# Editing a nanobody against a Bacillus group-specific protein

The nanobody covered a surface of helices and loops on a Bacillus group-specific protein, where leucine, valine and phenylalanine side chains lay among charged and polar neighbours.

Target: MIRLMFDNIQVAHQEGAIKNCSLVLEKDVNDFFIPKDLFRNGSTKISKKDLLEWIGCRIFPEHRVDCDKLLKQLDLNKYDPLEIAKKTKVCLVEDAWWLTFSEKDNFRNDTLRGKLGFEEWSNKL

Starting nanobody: DVQLQESGGGLVQAGGSLRLSCAASGSIPGFDLKGWWRQAPGKEREFVARINNRGDIKLADSVKGRFTISIDSAENTLALQMNRLKPEDTAVYYCFAVLVQVYWGQGTQVTVSS

A model of the two together, with the target as the first chain:
């Protein structure tokens, strides 16, 4: 089950099977933690297409000259956005939004942002 | 694999200056994020400064106005200019860089005597 997180706060969850899933916003989430480039115009549910587009903006692009080297570092042999997302957790280093793909996924241990330990939003958590 | 190497550490009197450099086996401008952390003996590591691939800079409050982070694209180095050094700045300084992983340098000792 996919969950959208900000640090340790759950923002949204997967509804439906992965093939045709949607992402549904949690009730009463602080507006600061809602990614407005994904949940646009007050929407509370987004399609798999919208999720994949958002993932694409948060992973390295396929046309990058070192793409094959980056894939190898992730133990991947072809460019597949969902498989890259499972490895990187879709986490940028400059914010704390990420995706979990299992109950064992952990912000501090499994994301670049969490491993660095920047504390810019610790007082809002 | 990416290799990072710091240089420029040493002993300096309070009020003095040092310039740290970080050389990389990969292109420094190409990293999504790069910067400096430090760790004093018996303390947790502390963020110092970072710069992203768009040139946006963040500094820790404790070093604002005294430290400057920059990239020398021609030399392929990341620099930390440290002015008006205080004994509290004494630490091992680590360069870091980010792509799909976090890469760390070996560290360089900075000691500020009173």
């Amino acid at each position: 089950m996919i969950r959208l997180m900000f640090d340790n706060i759950q923002v949204a969850h997967q509804e439906g099977a992965i093939k045709n899933c949607s992402l549904v916003l949690e009730k009463d989430v602080n507006d600061f933690f809602i990614p407005k480039d994904l949940f646009r115009n007050g929407s509370t549910k987004i399609s798999k297409k919208d999720l994949l587009e958002w993932i694409g903006c948060r992973i390295f692009p396929e046309h990058r000259v070192d793409c094959d080297k980056l894939l190898k570092q992730l133990d991947l042999n072809k460019y597949d956005p969902l498989e890259i997302a499972k490895k990187t957790k879709v986490c940028l280093v400059e914010d704390a939004w990420w995706l979990t793909f299992s109950e064992k996924d952990n912000f501090r241990n499994d994301t670049l942002r969490g491993k660095l330990g920047f504390e810019e939003w610790s007082n809002k958590l | 694999d990416v290799q990072l190497q710091e240089s420029g550490g040493g002993l300096v009197q309070a009020g003095g200056s040092l310039r740290l450099s970080c050389a990389a086996s990969g292109s420094i401008p190409g990293f999504d994020l790069k910067g400096w952390w430090r760790q004093a003996p018996g303390k947790e590591r502390e963020f110092v400064a970072r710069i992203n691939n768009r040139g946006d800079i963040k500094l820790a409050d404790s070093v604002k106005g005294r430290f400057t982070i920059s990239i020398d694209s021609a030399e392929n180095t990341l620099a930390l200019q440290m002015n008006r050094l205080k004994p509290e700045d004494t630490a091992v300084y680590y360069c870091f860089a980010v792509l799909v992983q976090v890469y760390w340098g070996q560290g360089t000792q900075v000691t500020v005597s009173s």

All structures and binding effects here came from computational prediction, with nothing measured at the bench. Numbering is sequential along each chain rather than by an antibody scheme. Edits always refer to the nanobody, and "the parent" means the best design up to that point.

## Pro29→Ala + Lys58→Tyr

Pro29 in CDR1 had no lasting target contact, while Lys58 in CDR2 formed a salt bridge with the target's Glu120. The prediction for this candidate was roughly no change from the parent, which was kept.

Neither new side chain engaged the target steadily. The binder's Gln101 gained a hydrogen bond to the backbone of target Gln73, perhaps offsetting the lost bridge.

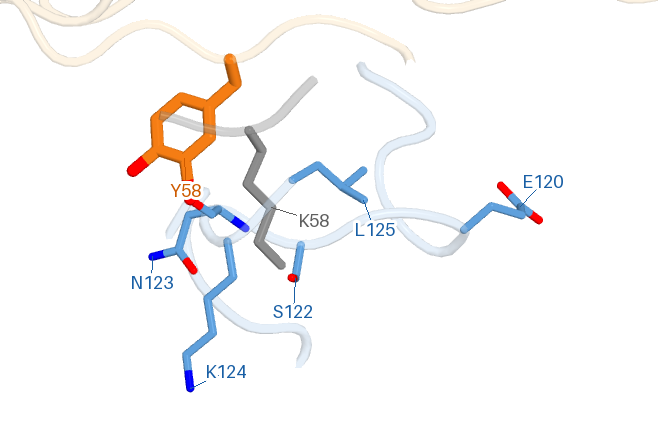
Lys58→Tyr near target Glu120, with the old side chain gray, the new one orange and target residues blue. These views use one predicted model apiece and draw its polar contacts as dashes; the discussion ignores those that don't recur across predictions.

## Arg54→Lys + Leu99→Phe

Arg54 in CDR2 was salt-bridged to the target's Glu94, and Leu99 in CDR3 rested against its Leu70. For binding, these edits presumably made the candidate far inferior to the parent.

No reliable binding geometry emerged. Lysine offers fewer hydrogen-bond donors than arginine, and phenylalanine may have been too bulky, but either edit could have been responsible.

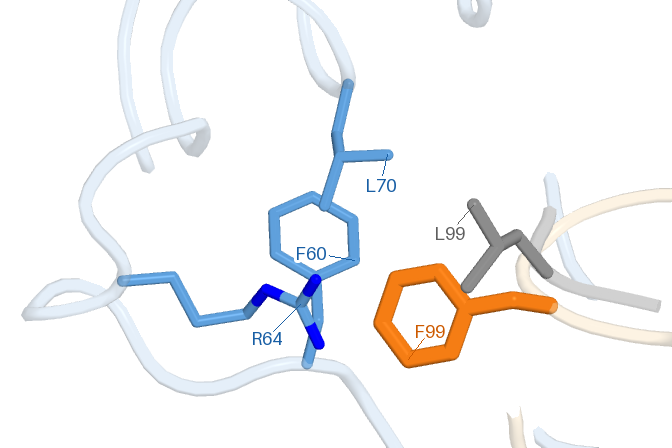
Leu99→Phe beside target Phe60, Arg64 and Leu70.

## Gln101→Asn + Val102→Gln

In CDR3, Gln101 grazed the target's Gln73 and Leu112, while Val102 lay against its Leu116. The computed verdict was sharply reduced binding.

The candidate could not be placed with confidence. Putting a polar amide against a leucine was one plausible cost, though it was not tested alone.

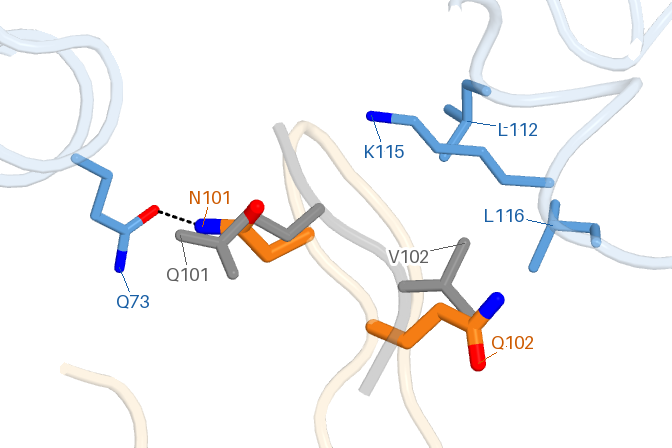
Gln101→Asn + Val102→Gln near target Gln73, Leu112, Lys115 and Leu116.

## Gly30→Ser + Leu33→Arg

In CDR1, Gly30 brushed the target's Arg64, and Leu33 sat on its Val93 and Phe118. In modelled binding, the pair was a large step backward from the parent.

The complex was too uncertain to read contacts from. Arginine may have put a charge on a hydrophobic patch, and losing glycine may have restricted the loop.

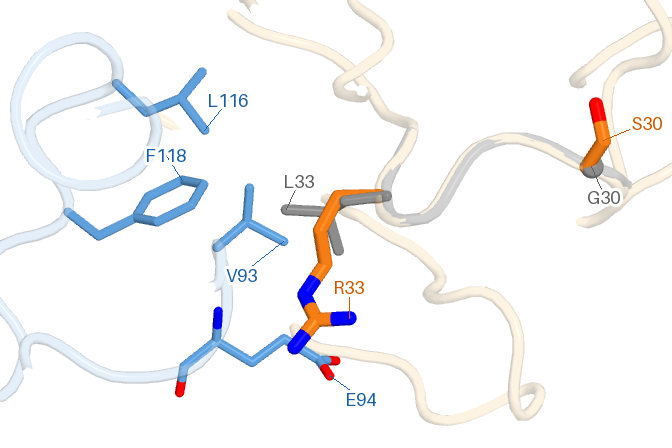
Gly30→Ser + Leu33→Arg, overlaid on the parent's pose, with target Val93, Glu94, Leu116 and Phe118.

## Asn52→Asp + Val100→Ile

Asn52 in CDR2 hydrogen-bonded to the target's Glu94. Val100 in CDR3 nestled among target Phe60, Leu70, Gln73 and Leu74. Against the target, this candidate was a large predicted regression.

It found no convincing placement. Aspartate could have repelled Glu94, and isoleucine could have overfilled a snug pocket.

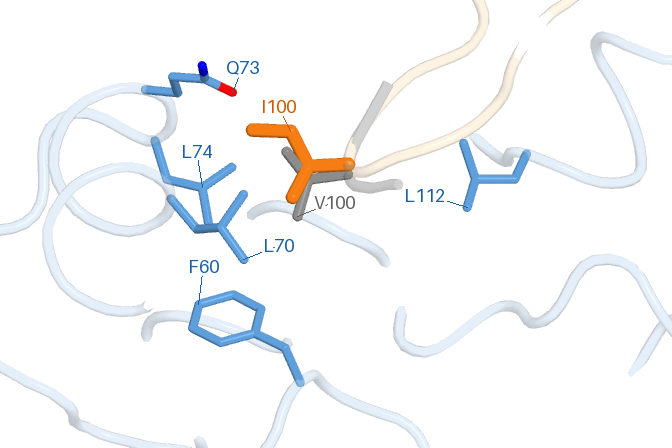
Val100→Ile among target Phe60, Leu70, Gln73, Leu74 and Leu112.

## Asn52→Gln + Arg54→Ser

Both original residues engaged the target's Glu94, Asn52 by a hydrogen bond and Arg54 by a salt bridge. Replacing them presumably left the candidate inferior to the parent in predicted binding.

Its position on the target was unresolved. Serine removed a positive charge and glutamine lengthened the amide's reach, so both links to Glu94 may have suffered.

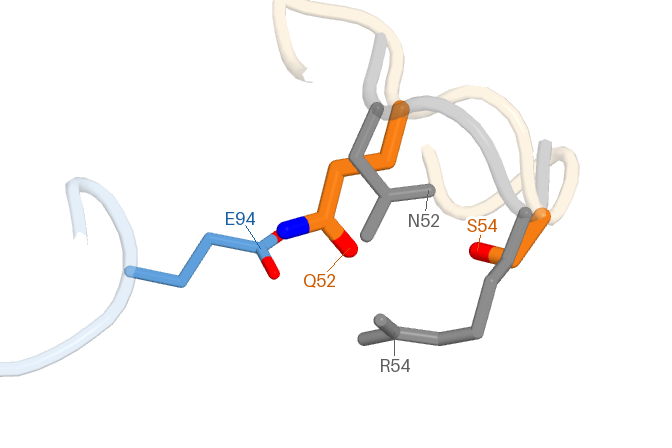
Asn52→Gln + Arg54→Ser, overlaid on the parent's pose, near target Glu94.

## Phe96→Met

Phe96, at the base of CDR3, pressed against the target's Leu116. The modelled verdict on this single edit was greatly reduced binding.

No trustworthy complex formed in the prediction. Methionine is also hydrophobic, so the problem may have been its long, flexible shape.

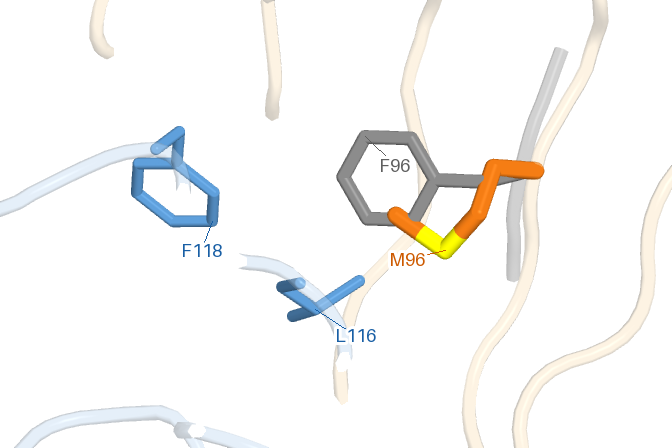
Phe96→Met beside target Leu116 and Phe118.

## Gly30→Asp + Val98→Leu

Gly30 lay at the fringe of the target's Arg64, while Val98 in CDR3 contacted its Val93 and Leu112. For predicted binding, this was a long step back from the parent.

The docking was uncertain, leaving no evidence that aspartate paired with Arg64. A larger residue at 98 or the loss of glycine might have disturbed the fit.

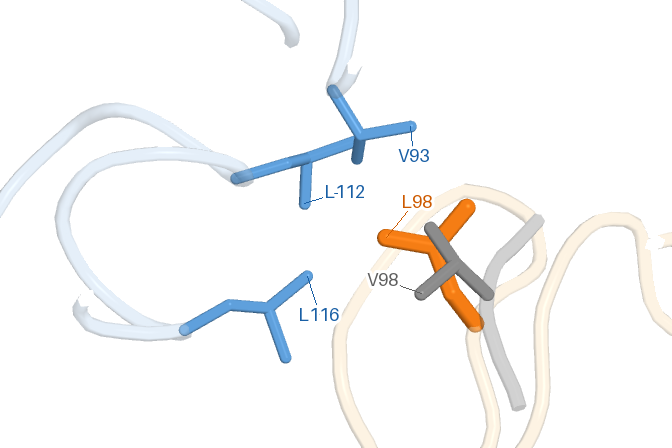
Val98→Leu near target Val93, Leu112 and Leu116.

## Asp32→Glu + Asn52→Glu

Asp32 in CDR1 made only slight contact with the target's Arg64, and Asn52 hydrogen-bonded to its Glu94. The candidate came out as a predicted regression from the parent.

It lacked a dependable pose. As with Asp52, an acid facing Glu94 was a plausible liability, although the accompanying edit again clouded the cause.

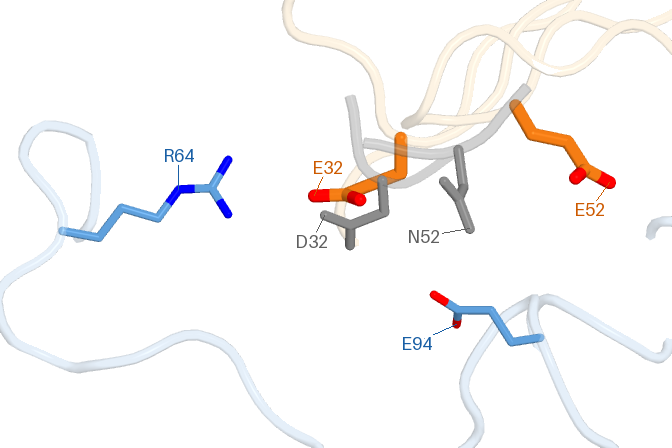
Asp32→Glu + Asn52→Glu near target Arg64 and Glu94.

## Leu33→Met + Val98→Thr

Leu33 touched the target's Val93 and Phe118, and Val98 its Val93 and Leu112. In modelled binding, these edits made the candidate superior to the parent, and it became the new parent.

Met33 lay against target Val93 and Glu94, Thr98 met Leu116, and the binder's Gln101 hydrogen-bonded to the Gln73 backbone. Both replacements roughly preserved size, which may have let the interface resettle without crowding. Neither could be credited alone.

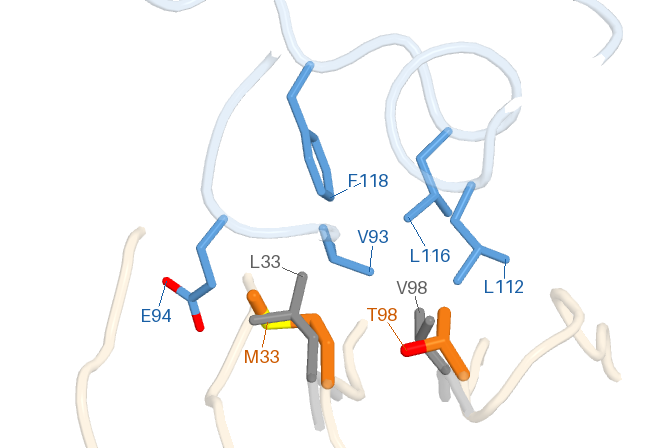
Leu33→Met + Val98→Thr with target Val93, Glu94, Leu112, Leu116 and Phe118.

## Met33→Ser + Asn52→Asp + Arg54→Lys + Leu99→Trp

Met33 contacted the target's Val93 and Glu94. Asn52 hydrogen-bonded to that glutamate, Arg54 now only skimmed it, and Leu99 leaned on target Leu70. The predicted verdict was much weaker binding.

No clear binding mode remained. Lost hydrophobic contact at 33, charge repulsion at 52 and excess bulk at 99 were all possible causes.

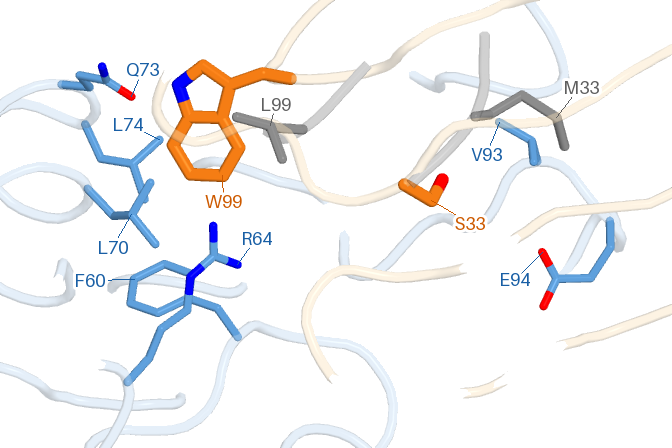
Met33→Ser + Leu99→Trp with nearby target residues including Leu70, Val93 and Glu94.

## Lys58→Phe + Gln101→Asn

Lys58 rested against the target's Glu120, and Gln101 hydrogen-bonded to the backbone of its Gln73. In computed binding, the pair was a major step backward from the parent.

Phe58 had no persistent target contact, and the shorter Asn101 only grazed target Gln73 and Leu112. Giving up both interactions may have hurt in this background.

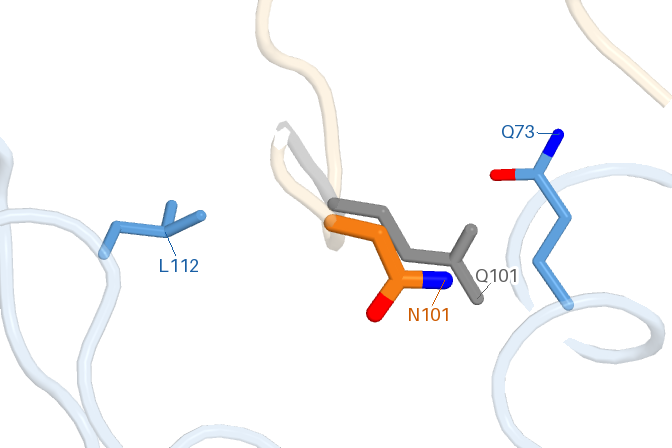
Gln101→Asn near target Gln73 and Leu112.

## Leu99→Ala

Leu99 lay against the target's Leu70. This single edit was a predicted improvement on the parent and was carried forward.

Ala99 only brushed target Leu70, Gln73 and Leu112. However, CDR1 gained backbone hydrogen bonds, from Ile28 to target Lys69 and from Gly30 to target Arg64 and Asp66. The smaller side chain probably let that loop approach more closely.

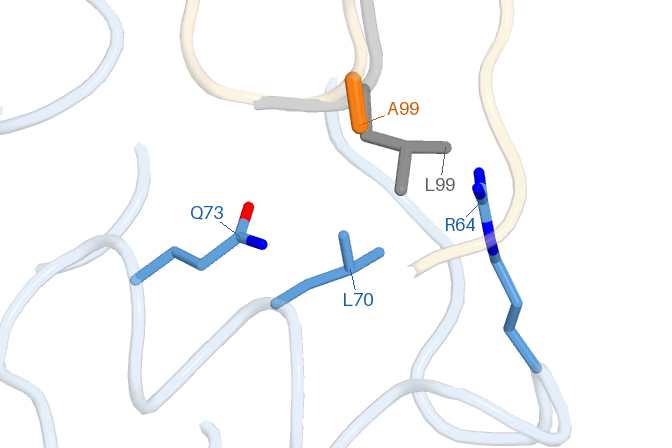
Leu99→Ala near target Arg64, Leu70 and Gln73.

## Lys58→Phe + Phe96→Val + Ala99→Leu + Gln101→Asn

Lys58 was salt-bridged to the target's Glu120, and Phe96 contacted its Leu116 and Phe118. Ala99 lightly touched the area around target Leu70, while Gln101 hydrogen-bonded to the Gln73 backbone. Together, the edits were predicted to make binding superior to the parent's, and this candidate took over.

Leu99 regained target Leu70, but Phe58, Val96 and Asn101 made only glancing contacts, and the CDR1 backbone bonds disappeared. Instead, the binder's Met33 reached target Leu116, its framework Trp37 hydrogen-bonded to that leucine's backbone, and its Arg50 formed a salt bridge with target Glu94.

This sequence differed from the much poorer Lys58→Phe + Gln101→Asn candidate only by Phe96→Val, so valine made the difference in that background. Compact and branched, unlike methionine, it may have let Leu116 settle closer to the framework.

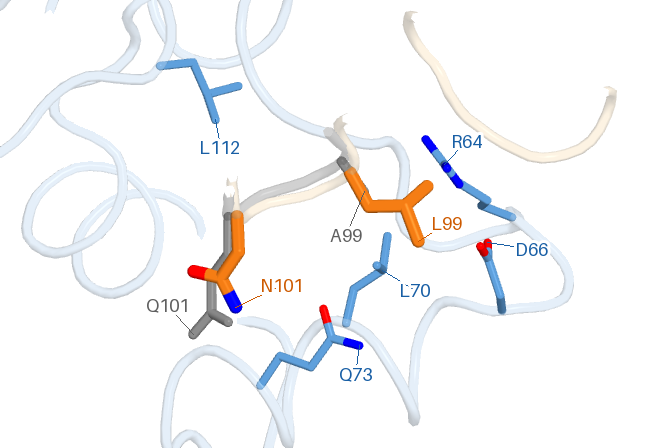
Ala99→Leu + Gln101→Asn with target Arg64, Asp66, Leu70, Gln73 and Leu112.

## Arg50→Gln + Val100→Ile + Asn101→Trp + Val102→Gln

Arg50 in CDR2 paired with the target's Glu94 and lay on its Phe118. Val100 filled the pocket by target Phe60, Asn101 skimmed Gln73 and Leu112, and Val102 contacted Leu112, Lys115 and Leu116. The computed verdict was a steep loss of binding.

The candidate had no credible pose. It removed a salt bridge, enlarged the pocket residue and put an amide against leucines, any of which could have contributed, as could the bulky tryptophan.

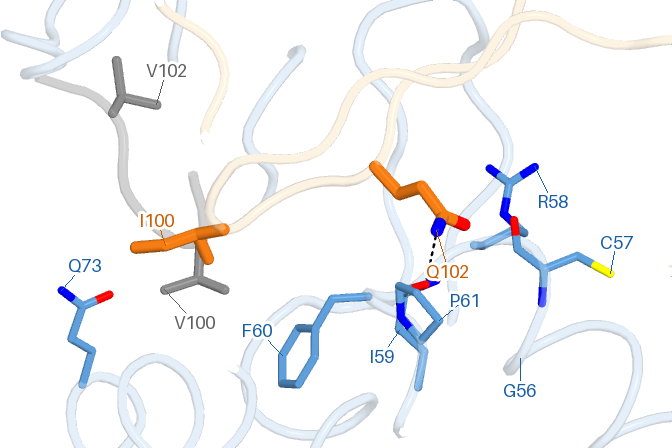
Val100→Ile + Val102→Gln with target residues Gly56 through Pro61 and Gln73.

## Arg50→Leu + Asn52→Tyr + Leu99→Ile + Tyr103→Ala

Arg50 engaged the target's Glu94 and Phe118, with Asn52 only just reaching Glu94. Leu99 touched target Leu70, and Tyr103 in CDR3 hydrogen-bonded to target Gln73. In predicted binding, this was a large step down from the parent.

Leu50 and Ile99 kept the hydrophobic contacts, and Tyr52 hydrogen-bonded to Glu94. The binder's Gly30 and Thr98 also picked up target Arg64 and Leu112, respectively. These gains apparently could not replace the salt bridge, the Tyr103 hydrogen bond and Met33's contact with Leu116, all of which were lost.

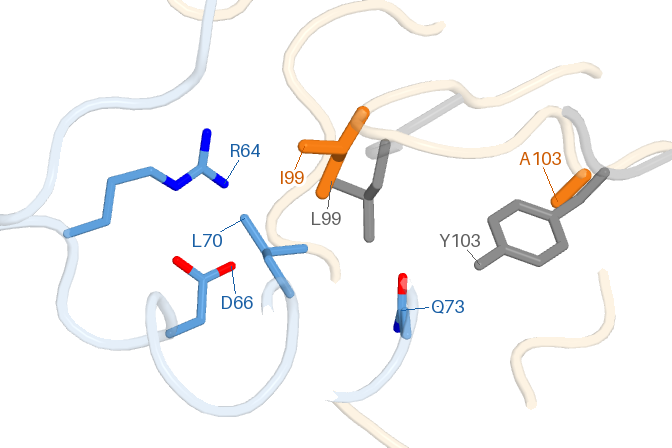
Leu99→Ile + Tyr103→Ala near target Arg64, Asp66, Leu70 and Gln73.

## The best design and what the target favored

The best design carried Leu33→Met + Lys58→Phe + Phe96→Val + Val98→Thr + Gln101→Asn. It was predicted to bind far better than the start, with a confidently modelled interface.

Final nanobody: DVQLQESGGGLVQAGGSLRLSCAASGSIPGFDMKGWWRQAPGKEREFVARINNRGDIFLADSVKGRFTISIDSAENTLALQMNRLKPEDTAVYYCVATLVNVYWGQGTQVTVSS

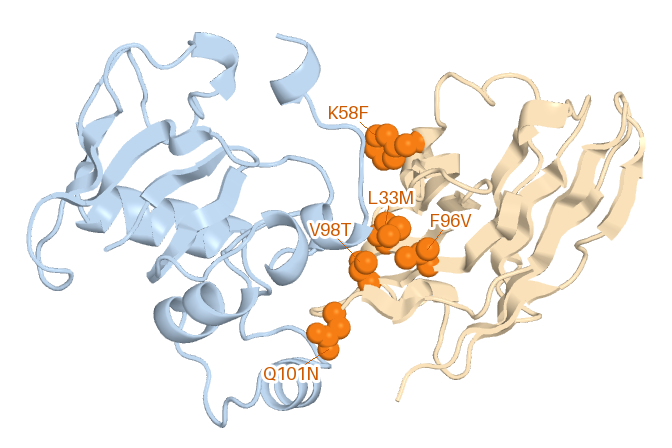
The final complex, with the target pale blue, the binder pale orange and the changed side chains as orange spheres.

The predictions favored a largely hydrophobic cradle for the target's Leu116 and Phe118. The binder's Met33, Trp37, Thr98, Val102 and Trp104 surrounded Leu116, while Trp37, Phe47 and Arg50 covered Phe118. Valine at 100 suited the pocket of target Phe60, Leu70, Gln73 and Leu74, with leucine or alanine next door at 99. Position 96 did best with valine alongside Phe58 and Asn101, and poorly with methionine in the starting design.

Around that core, the best model paired binder Arg50 with target Glu94, Asp32 with Arg64 and Glu44 with Arg108, and hydrogen-bonded Tyr103 to Gln73. The salt bridge from Lys58 to target Glu120 appeared dispensable.

The predictions disfavored candidates with acids at 52, aromatics at 99, isoleucine at 100, glutamine at 102, arginine or serine at 33, or a replacement for Gly30. Those edits always came with others, so they are warnings rather than isolated effects. Overall, the models favored modestly sized side chains in the core, with complementary charges at the rim.